The target was a SUI1 domain-containing protein from Amniota.

Target sequence: MSAIQNLHSFDPFADASKGDELLPGGAEDYIHIRIQQRNGRKTLTTVQGIADDYDKKKLVKAFKKKFACNGTVIEHPEYGEVIQLQGDQRKNICQFLIEIGLAKDDQLKVHGF

Starting minibinder sequence: GPEEEELAERFVQYLINAMLEKNAPILKELGIDPELYFRRIYEMQGPEMKAIFREHRDEGLAILEAAQ

A model of the two together, with the target as the first chain:
Amino acid sequence: MSAIQNLHSFDPFADASKGDELLPGGAEDYIHIRIQQRNGRKTLTTVQGIADDYDKKKLVKAFKKKFACNGTVIEHPEYGEVIQLQGDQRKNICQFLIEIGLAKDDQLKVHGF
Amino acid sequence: GPEEEELAERFVQYLINAMLEKNAPILKELGIDPELYFRRIYEMQGPEMKAIFREHRDEGLAILEAAQ
């Protein structure tokens, strides 16, 4: 990516380039929140993409207490550490991450709705 | 003018402090390093807000560290 665009993109009509140089990692930086149903219609919620700097085991501990659910951290060969919670916790997770400032609304991608 | 801009920045800094004070207990429970947290919030901001967060860094970190 050329640094020249920063100077040439100063334009009153180009809001996107001002408020958003896009996250340096691009689209891969989304936090993905998915549900899946398993045997007996039990729903699981997975959270993928929370920054590696954060301790996912402590996050799960807080989620379990705050949402009154079971949960664990699983290791995915492609995605790394993924949080898995029992039940449909999509809204609870989004509210928590936004409220505490670990993610912005536009960094969250909720699947299954 | 310049004084109106300064007042607006002080108000934003007040809001930042309120947010930090509200979140500090859960950040402590999560074991999140105050410097890491502040850097992540800074990185999420647009250019104008980044300048405010950068200038406010030391005061903001002090709030988080005091809750430790």
């Amino acid at each position: 990516m050329s640094a020249i665009q920063n100077l040439h993109s100063f334009d009153p009509f180009a809001d996107a380039s001002k408020g958003d140089e896009l996250l340096p990692g691009g689209a891969e930086d989304y936090i993905h929140i998915r549900i899946q149903q398993r045997n007996g219609r039990k729903t699981l919620t997975t959270v993928q993409g929370i920054a590696d700097d954060y301790d996912k085991k402590k996050l799960v501990k807080a989620f379990k207490k705050k949402f009154a659910c079971n949960g664990t951290v699983i290791e995915h060969p492609e995605y790394g550490e993924v949080i898995q919670l029992q039940g449909d916790q999509r809204k609870n997770i989004c509210q928590f991450l936004i409220e505490i400032g670990l993610a912005k609304d536009d960094q969250l991608k909720v699947h299954g709705f | 003018g310049p004084e109106e801009e300064e007042l607006a920045e002080r108000f934003v800094q007040y809001l930042i402090n309120a947010m930090l004070e509200k979140n500090a207990p859960i950040l402590k429970e999560l074991g999140i390093d105050p410097e890491l947290y502040f850097r992540r919030i800074y990185e999420m901001q647009g250019p104008e807000m980044k300048a405010i967060f950068r200038e406010h860094r030391d005061e903001g970190l002090a709030i988080l560290e005091a809750a430790q």

All structures and outcomes described here were predicted by computation, and none was measured in an experiment.

The first mutant made two edits in binder helix 1, N23M and E29S. N23 had rested against target I100, and E29 had formed a salt bridge with target K65. The mutant came out far behind the starting sequence in the prediction, so the start remained the working design. The altered binder could not be placed reliably on the target. Serine cannot supply the lost charge, and methionine may have been too long for its site, but the two effects could not be separated.

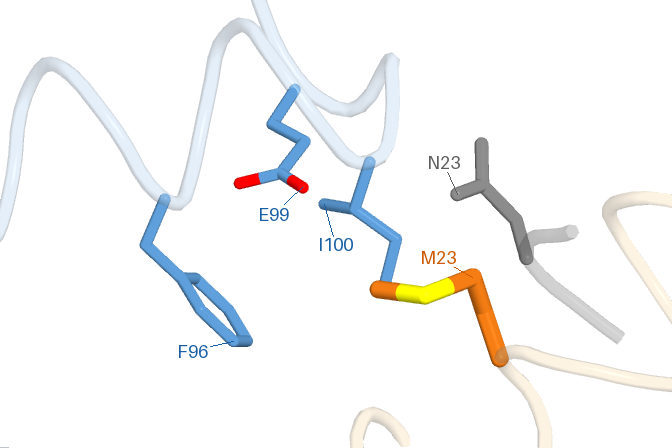
N23M overlaid on the working design's pose near target F96, E99 and I100, with the old side chain gray, the new one orange and target residues blue. The close-ups each come from a single predicted structure, whose polar contacts are dashed; some don't hold up in repeat predictions, and the text doesn't count them.

Next came L27P in helix 1, I32M in the following loop and R40M in helix 2. L27 had touched target I100, I32 had lain against target Y54 and L102, and R40 had paired with target D53 while leaning on Y54. This combination fell far behind, with no dependable binding geometry. Proline may have disrupted the helix, and methionine at 40 could not offer the aspartate a positive charge.

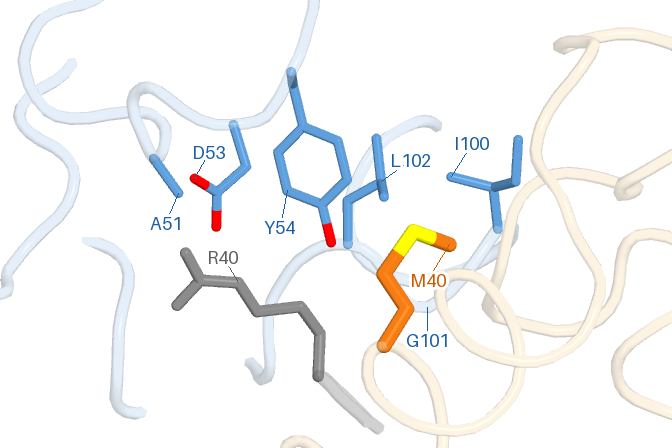
R40M superimposed on the working design's pose, near target D53, Y54 and L102.

Another mutant joined G31W in the loop with Y37M and M44D in helix 2. G31 had only grazed target K58. Y37 had hydrogen-bonded to the backbone of target I100 and contacted L102, while M44 had covered target A103 and K104. The prediction put it far behind and left its position uncertain. Methionine lacks the tyrosine hydroxyl, aspartate offers little nonpolar surface, and tryptophan restricts a loop more than glycine does, so any of the edits could have contributed.

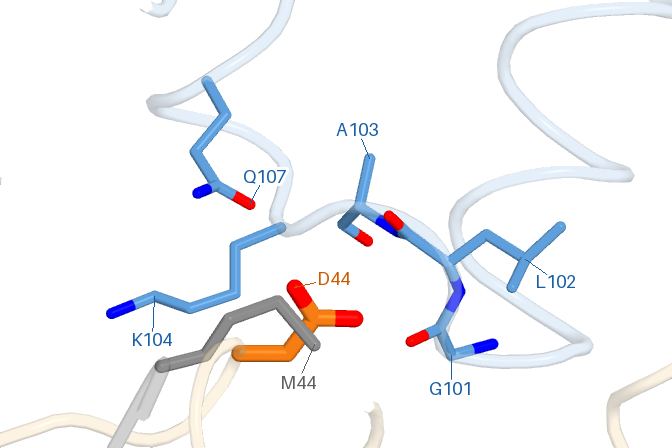
M44D laid over the working design's pose, beside target L102, A103 and K104.

N23T, I32T and I41N spanned helix 1, the loop and helix 2. On the target, N23 had met I100, I32 had met Y54 and L102, and I41 had brushed G101. The mutant finished far behind, without a trustworthy pose. Exchanging isoleucines for polar residues plausibly removed hydrophobic packing, either against the target or within the binder.

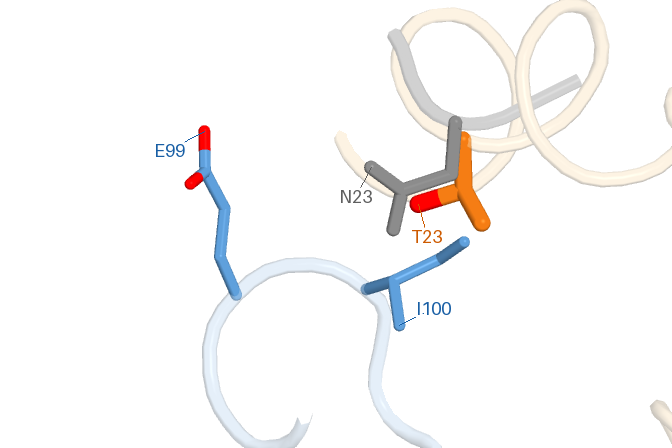
N23T on the working design's pose, with target E99 and I100.

L36F and R40G changed neighboring turns of helix 2, where both original residues had contacted target D53 and Y54, the arginine through a salt bridge to D53. The pair came out far behind, and no clear arrangement of the complex emerged. Glycine removes the side chain and tends to loosen a helix, which made it a reasonable suspect, although the bulkier phenylalanine could not be cleared.

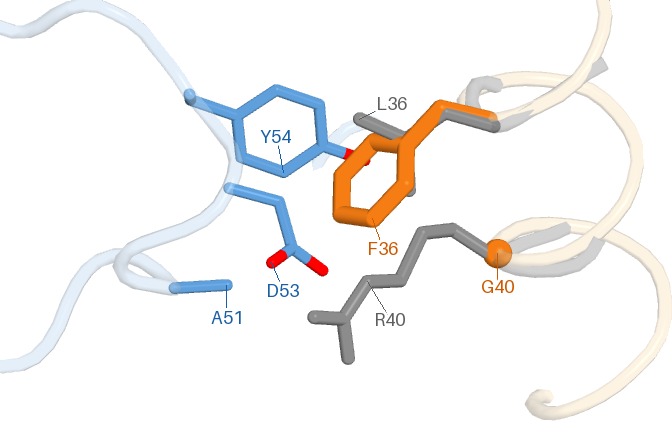
L36F and R40G overlaid on the working design's pose, near target A51, D53 and Y54.

K22M in helix 1 was paired with R39E in helix 2. K22 had formed a salt bridge with target E99, whereas R39 had made no lasting target contact. In the prediction this mutant landed behind the working design. Its placement was too uncertain to read new contacts. Both edits made the binder more negative, which may have been unhelpful near target E99 and D53.

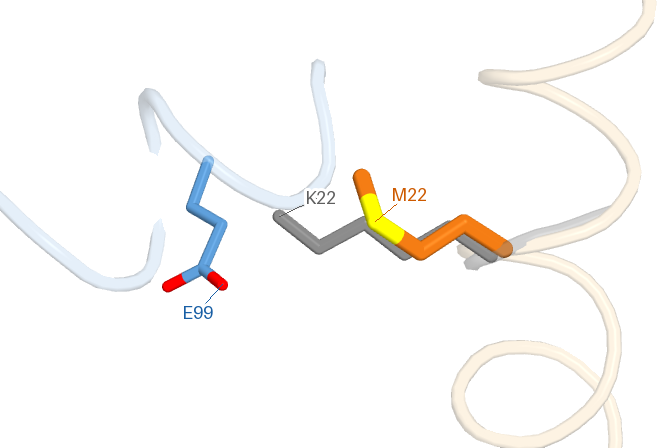
K22M superimposed on the working design's pose, beside target E99.

The following mutant combined K22V in helix 1 with L36Y and M44Q in helix 2. The original target partners were E99 for K22, D53 and Y54 for L36, and A103 and K104 for M44. It ended far behind and lacked a reliable pose. Valine gave up the charge and is a poor helix former, while glutamine may have been too polar to replace methionine's packing.

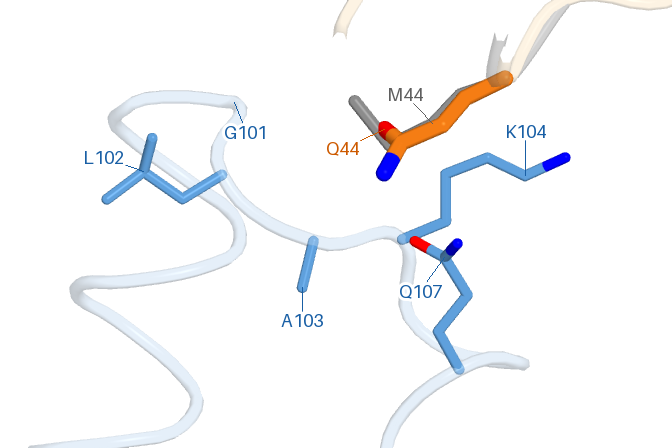
M44Q laid onto the working design's pose, near target A103, K104 and Q107.

Y37N and R40Y both lay in helix 2. Y37 had reached target L102 and the I100 backbone, and R40 had engaged target D53 and Y54. The result was far behind, leaving the starting sequence as the working design. Contacts could not be assigned with confidence. Asparagine was probably too short to reproduce the tyrosine's hydrogen bond, and a tyrosine at 40 could not form a salt bridge.

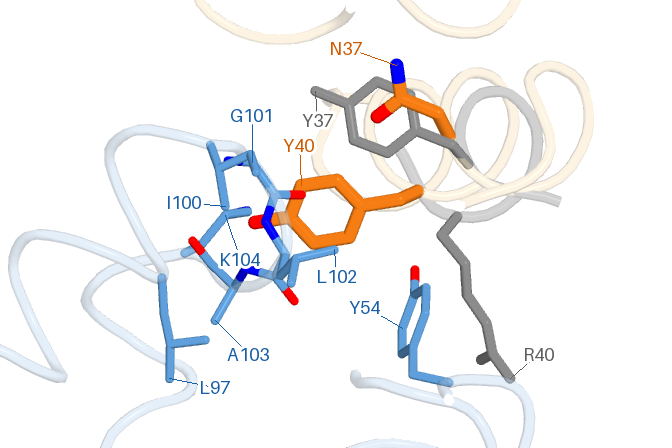
R40Y and Y37N on the working design's pose, with target Y54, I100 and L102.

M19R, M49L and D58E placed one edit in each of helices 1, 2 and 3. None of the old residues had kept a steady contact with the target. This mutant came out ahead in the prediction and became the working design, carrying all three edits forward.

The binder shifted on the target. R19 lay against target F13 and hydrogen-bonded to the I98 backbone, L49 nestled against target P12, F13 and A16, and E58 still had no lasting partner. Unedited residues joined in too: binder F11 met target F10 and P12, and binder L15 met P12. The likely benefit was an interface extended onto the target's nonpolar N-terminal stretch. Arginine suits such a site because its long side chain can rest on an aromatic ring while its tip donates a hydrogen bond, but no edit was tested alone to establish the credit.

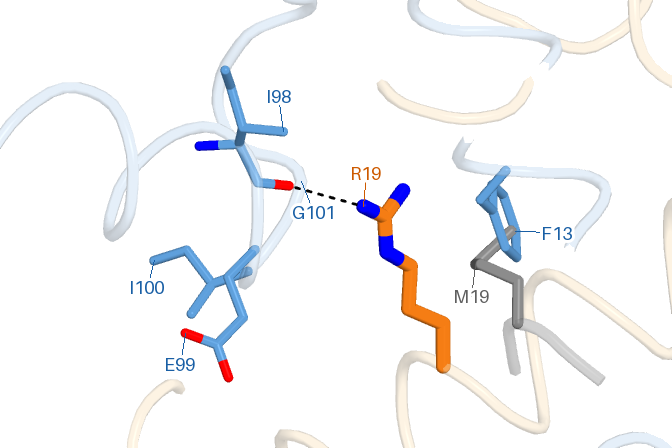
M19R near target F13 and I98, with the previous binder laid onto the new pose.

On this background, Y14R, L15V and E29K altered helix 1. Y14 had no persistent target contact, L15 had sat on target P12 and F13, and E29 had paired with target K65. The mutant dropped far behind the working design, and its pose was unresolved. A lysine facing K65 would turn attraction into repulsion, and the shorter valine may have fallen short of the nonpolar patch.

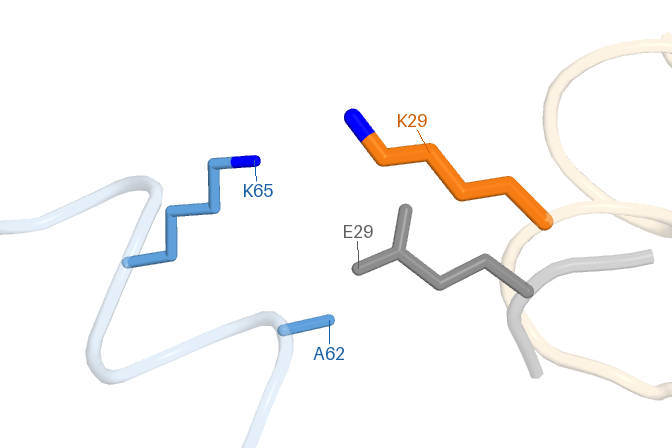
E29K with target A62 and K65.

R19F and I26E also lay in helix 1. R19 had contacted target F13 and the I98 backbone, and I26 had rested on target F96. The prediction placed the pair far behind, with no credible docking arrangement. Phenylalanine cannot make arginine's side-chain hydrogen bond, and burying a glutamate against F96 would probably be costly.

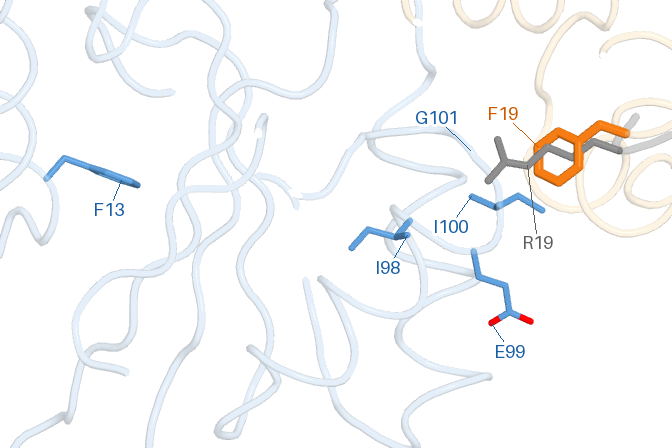
R19F beside target F13, I98 and E99.

In helix 2, L36E was tried with Q45W. L36 had only skimmed target D53 and Y54 in this working design, while Q45 had touched target A16 and K104 and hydrogen-bonded to S17. The mutant came out behind. E36 held no steady contact, perhaps because D53 repelled it, and W45 lay against target F13, A16, S17 and K104 without the hydrogen bond. Binder R19, K22 and N23 gained polar links to target E99, but binder I32 lost target L102 and binder I52 lost target A16. The added interactions apparently did not make up for those surrendered.

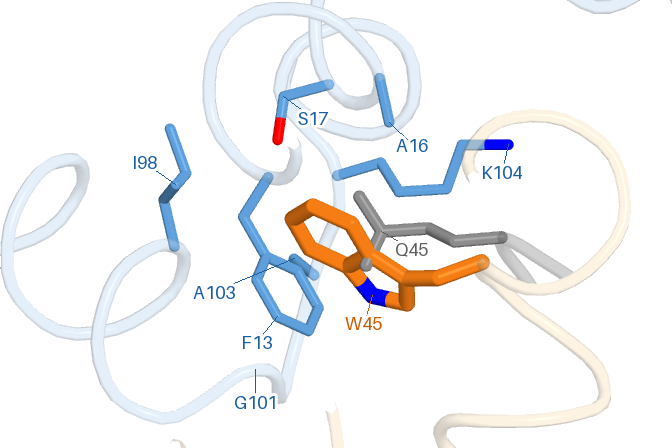
Q45W among target F13, A16, S17 and K104.

D33S in the loop and Y42K in helix 2 replaced residues with no sustained target contact. This mutant moved ahead in the prediction, and both edits entered the working design. Neither new side chain engaged the target steadily, although binder I41 now settled against target G101. A subtle adjustment of the loop or helix, or a more positive net charge, may have helped, but the contacts did not clearly explain the result.

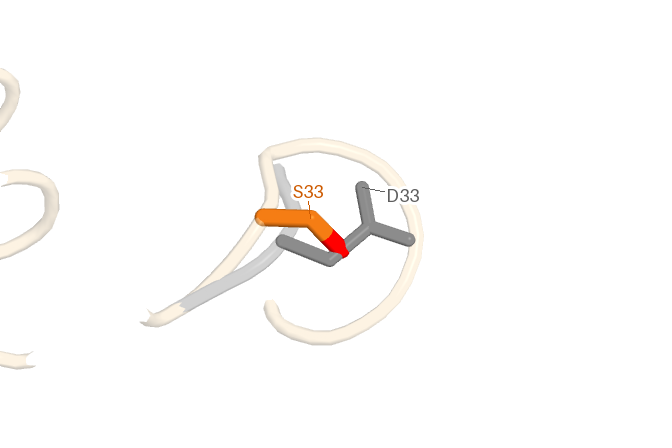
D33S, with no target residue close enough to be drawn.

L15A in helix 1 was then combined with L36K in helix 2. L15 had fitted against target I4, P12 and F13, and L36 against target D53 and Y54. The mutant trailed far behind the working design. K36 formed a salt bridge with D53, but A15 lost touch with the target and the binder shifted. Binder N23 gained target E99 and binder L30 gained target K58, while binder F11 left target F10 and P12 and binder R19 left F13. This suggested that the leucine at 15 had helped hold its neighbors on the N-terminal patch.

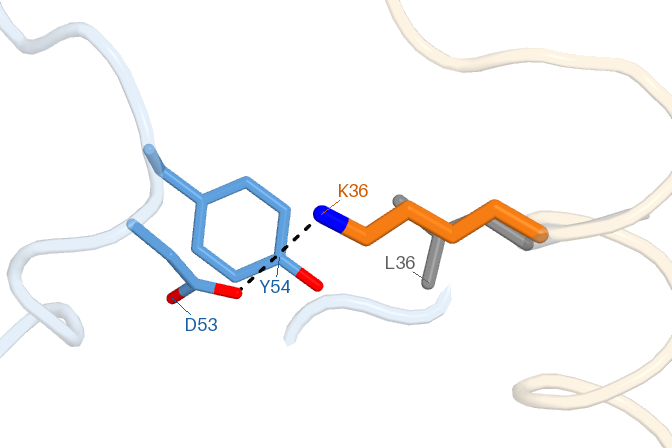
L36K near target D53 and Y54, with the previous binder laid onto the new pose.

A18L in helix 1 accompanied L36A and E48M in helix 2. A18 had grazed target M1, L36 had contacted target D53 and Y54, and E48 had touched target A16 while forming a salt bridge with K104. These edits left the mutant far behind in the prediction. L18 reached target I4, A36 made no stable contact, and M48 kept A16 but not the salt bridge. Binder R19 and R40 gained hydrogen bonds to the target's E99 backbone and Y54, respectively, while binder L30 lost target F96. The missing charge pair and leucine packing probably outweighed the gains.

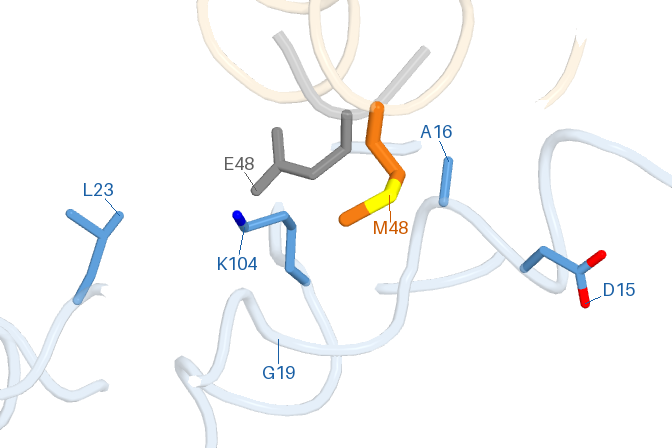
E48M with target D15, A16 and K104.

L15F and A18I enlarged two side chains in helix 1, where L15 had met target I4, P12 and F13 and A18 had lightly touched target M1. The pair finished behind. Neither new residue held a target contact, the pose shifted, and binder F11 and R19 again lost their N-terminal packing. Together with the valine and alanine mutants, this pointed to a need for leucine's size and shape at 15, although each had carried other edits.

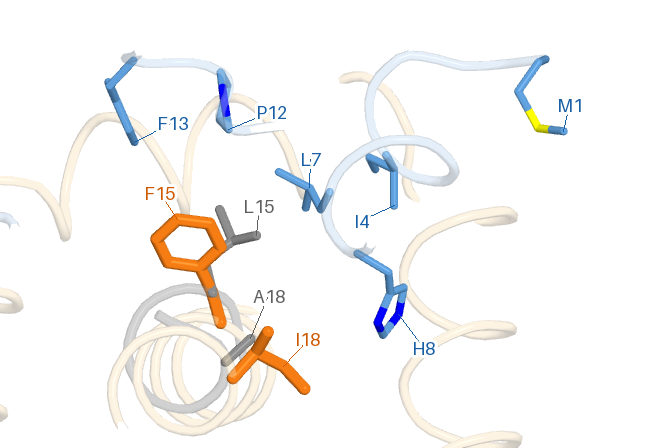
L15F and A18I near target M1, I4, P12 and F13.

R19F and K22M in helix 1 were combined with I32Q in the loop. R19 had engaged target F13 and the I98 backbone, K22 had by now only brushed target M1, and I32 had lain against target Y54 and L102. The mutant came out far behind and could not be positioned reliably. Losing the arginine's hydrogen bond and putting a polar amide in a hydrophobic site were both plausible causes.

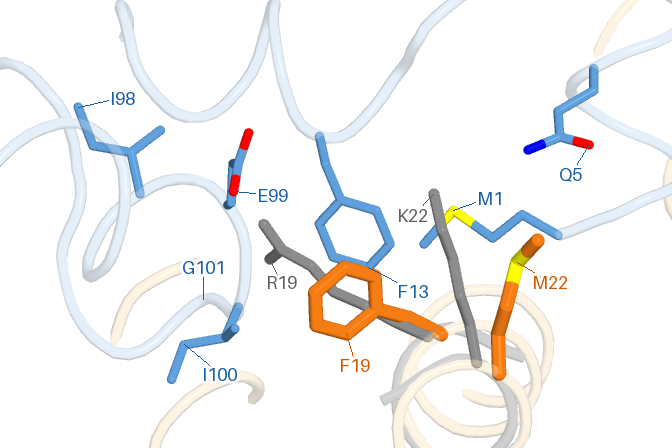
R19F and K22M overlaid on the working design's pose, near target M1, F13, I98 and E99.

The best design overall carried M19R, D33S, Y42K, M49L and D58E. It came out far ahead of the start in the prediction, with a confidently modelled interface.

Final sequence: GPEEEELAERFVQYLINARLEKNAPILKELGISPELYFRRIKEMQGPELKAIFREHREEGLAILEAAQ

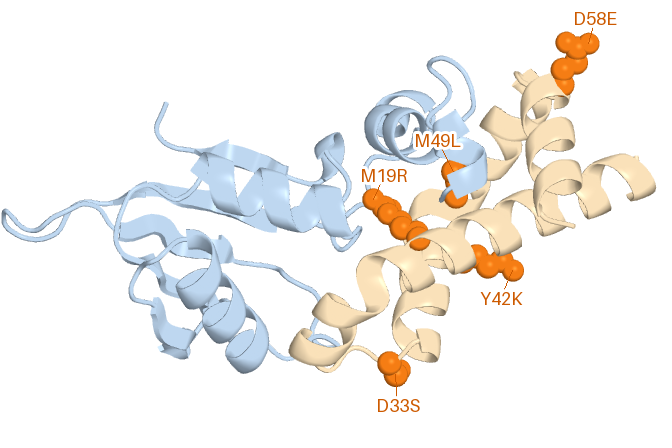
The whole final complex, with the target pale blue, the binder pale orange and the side chains that differ from the start as orange spheres.

The predictions favored a binder that covered two regions of this target. On the N-terminal stretch around target F10, P12, F13 and A16, they favored nonpolar side chains at binder F11, L15, L49 and I52. On the surface formed by target Y54, L59, F96 and L102, they favored hydrophobic binder I26, L30, I32, L36 and M44, with R40 also resting on Y54. Polar binder residues complemented this packing: R19 and Y37 hydrogen-bonded to the target backbone at I98 and I100, N23 lay against I100, Q45 hydrogen-bonded to target S17, and acidic E29 and E48 paired with target K65 and K104.

Because the edits came in groups, preferences at single positions remained inferences. The predictions disfavored mutants that resized binder L15, replaced L36 or R40, made I26, I32 or M44 polar, removed the hydrogen-bonding groups of R19 or Y37, gave up the negative charge at 29 or 48, or put proline or glycine into an interface helix. They also favored preserving the existing packing over trading it for a new salt bridge or hydrogen bond.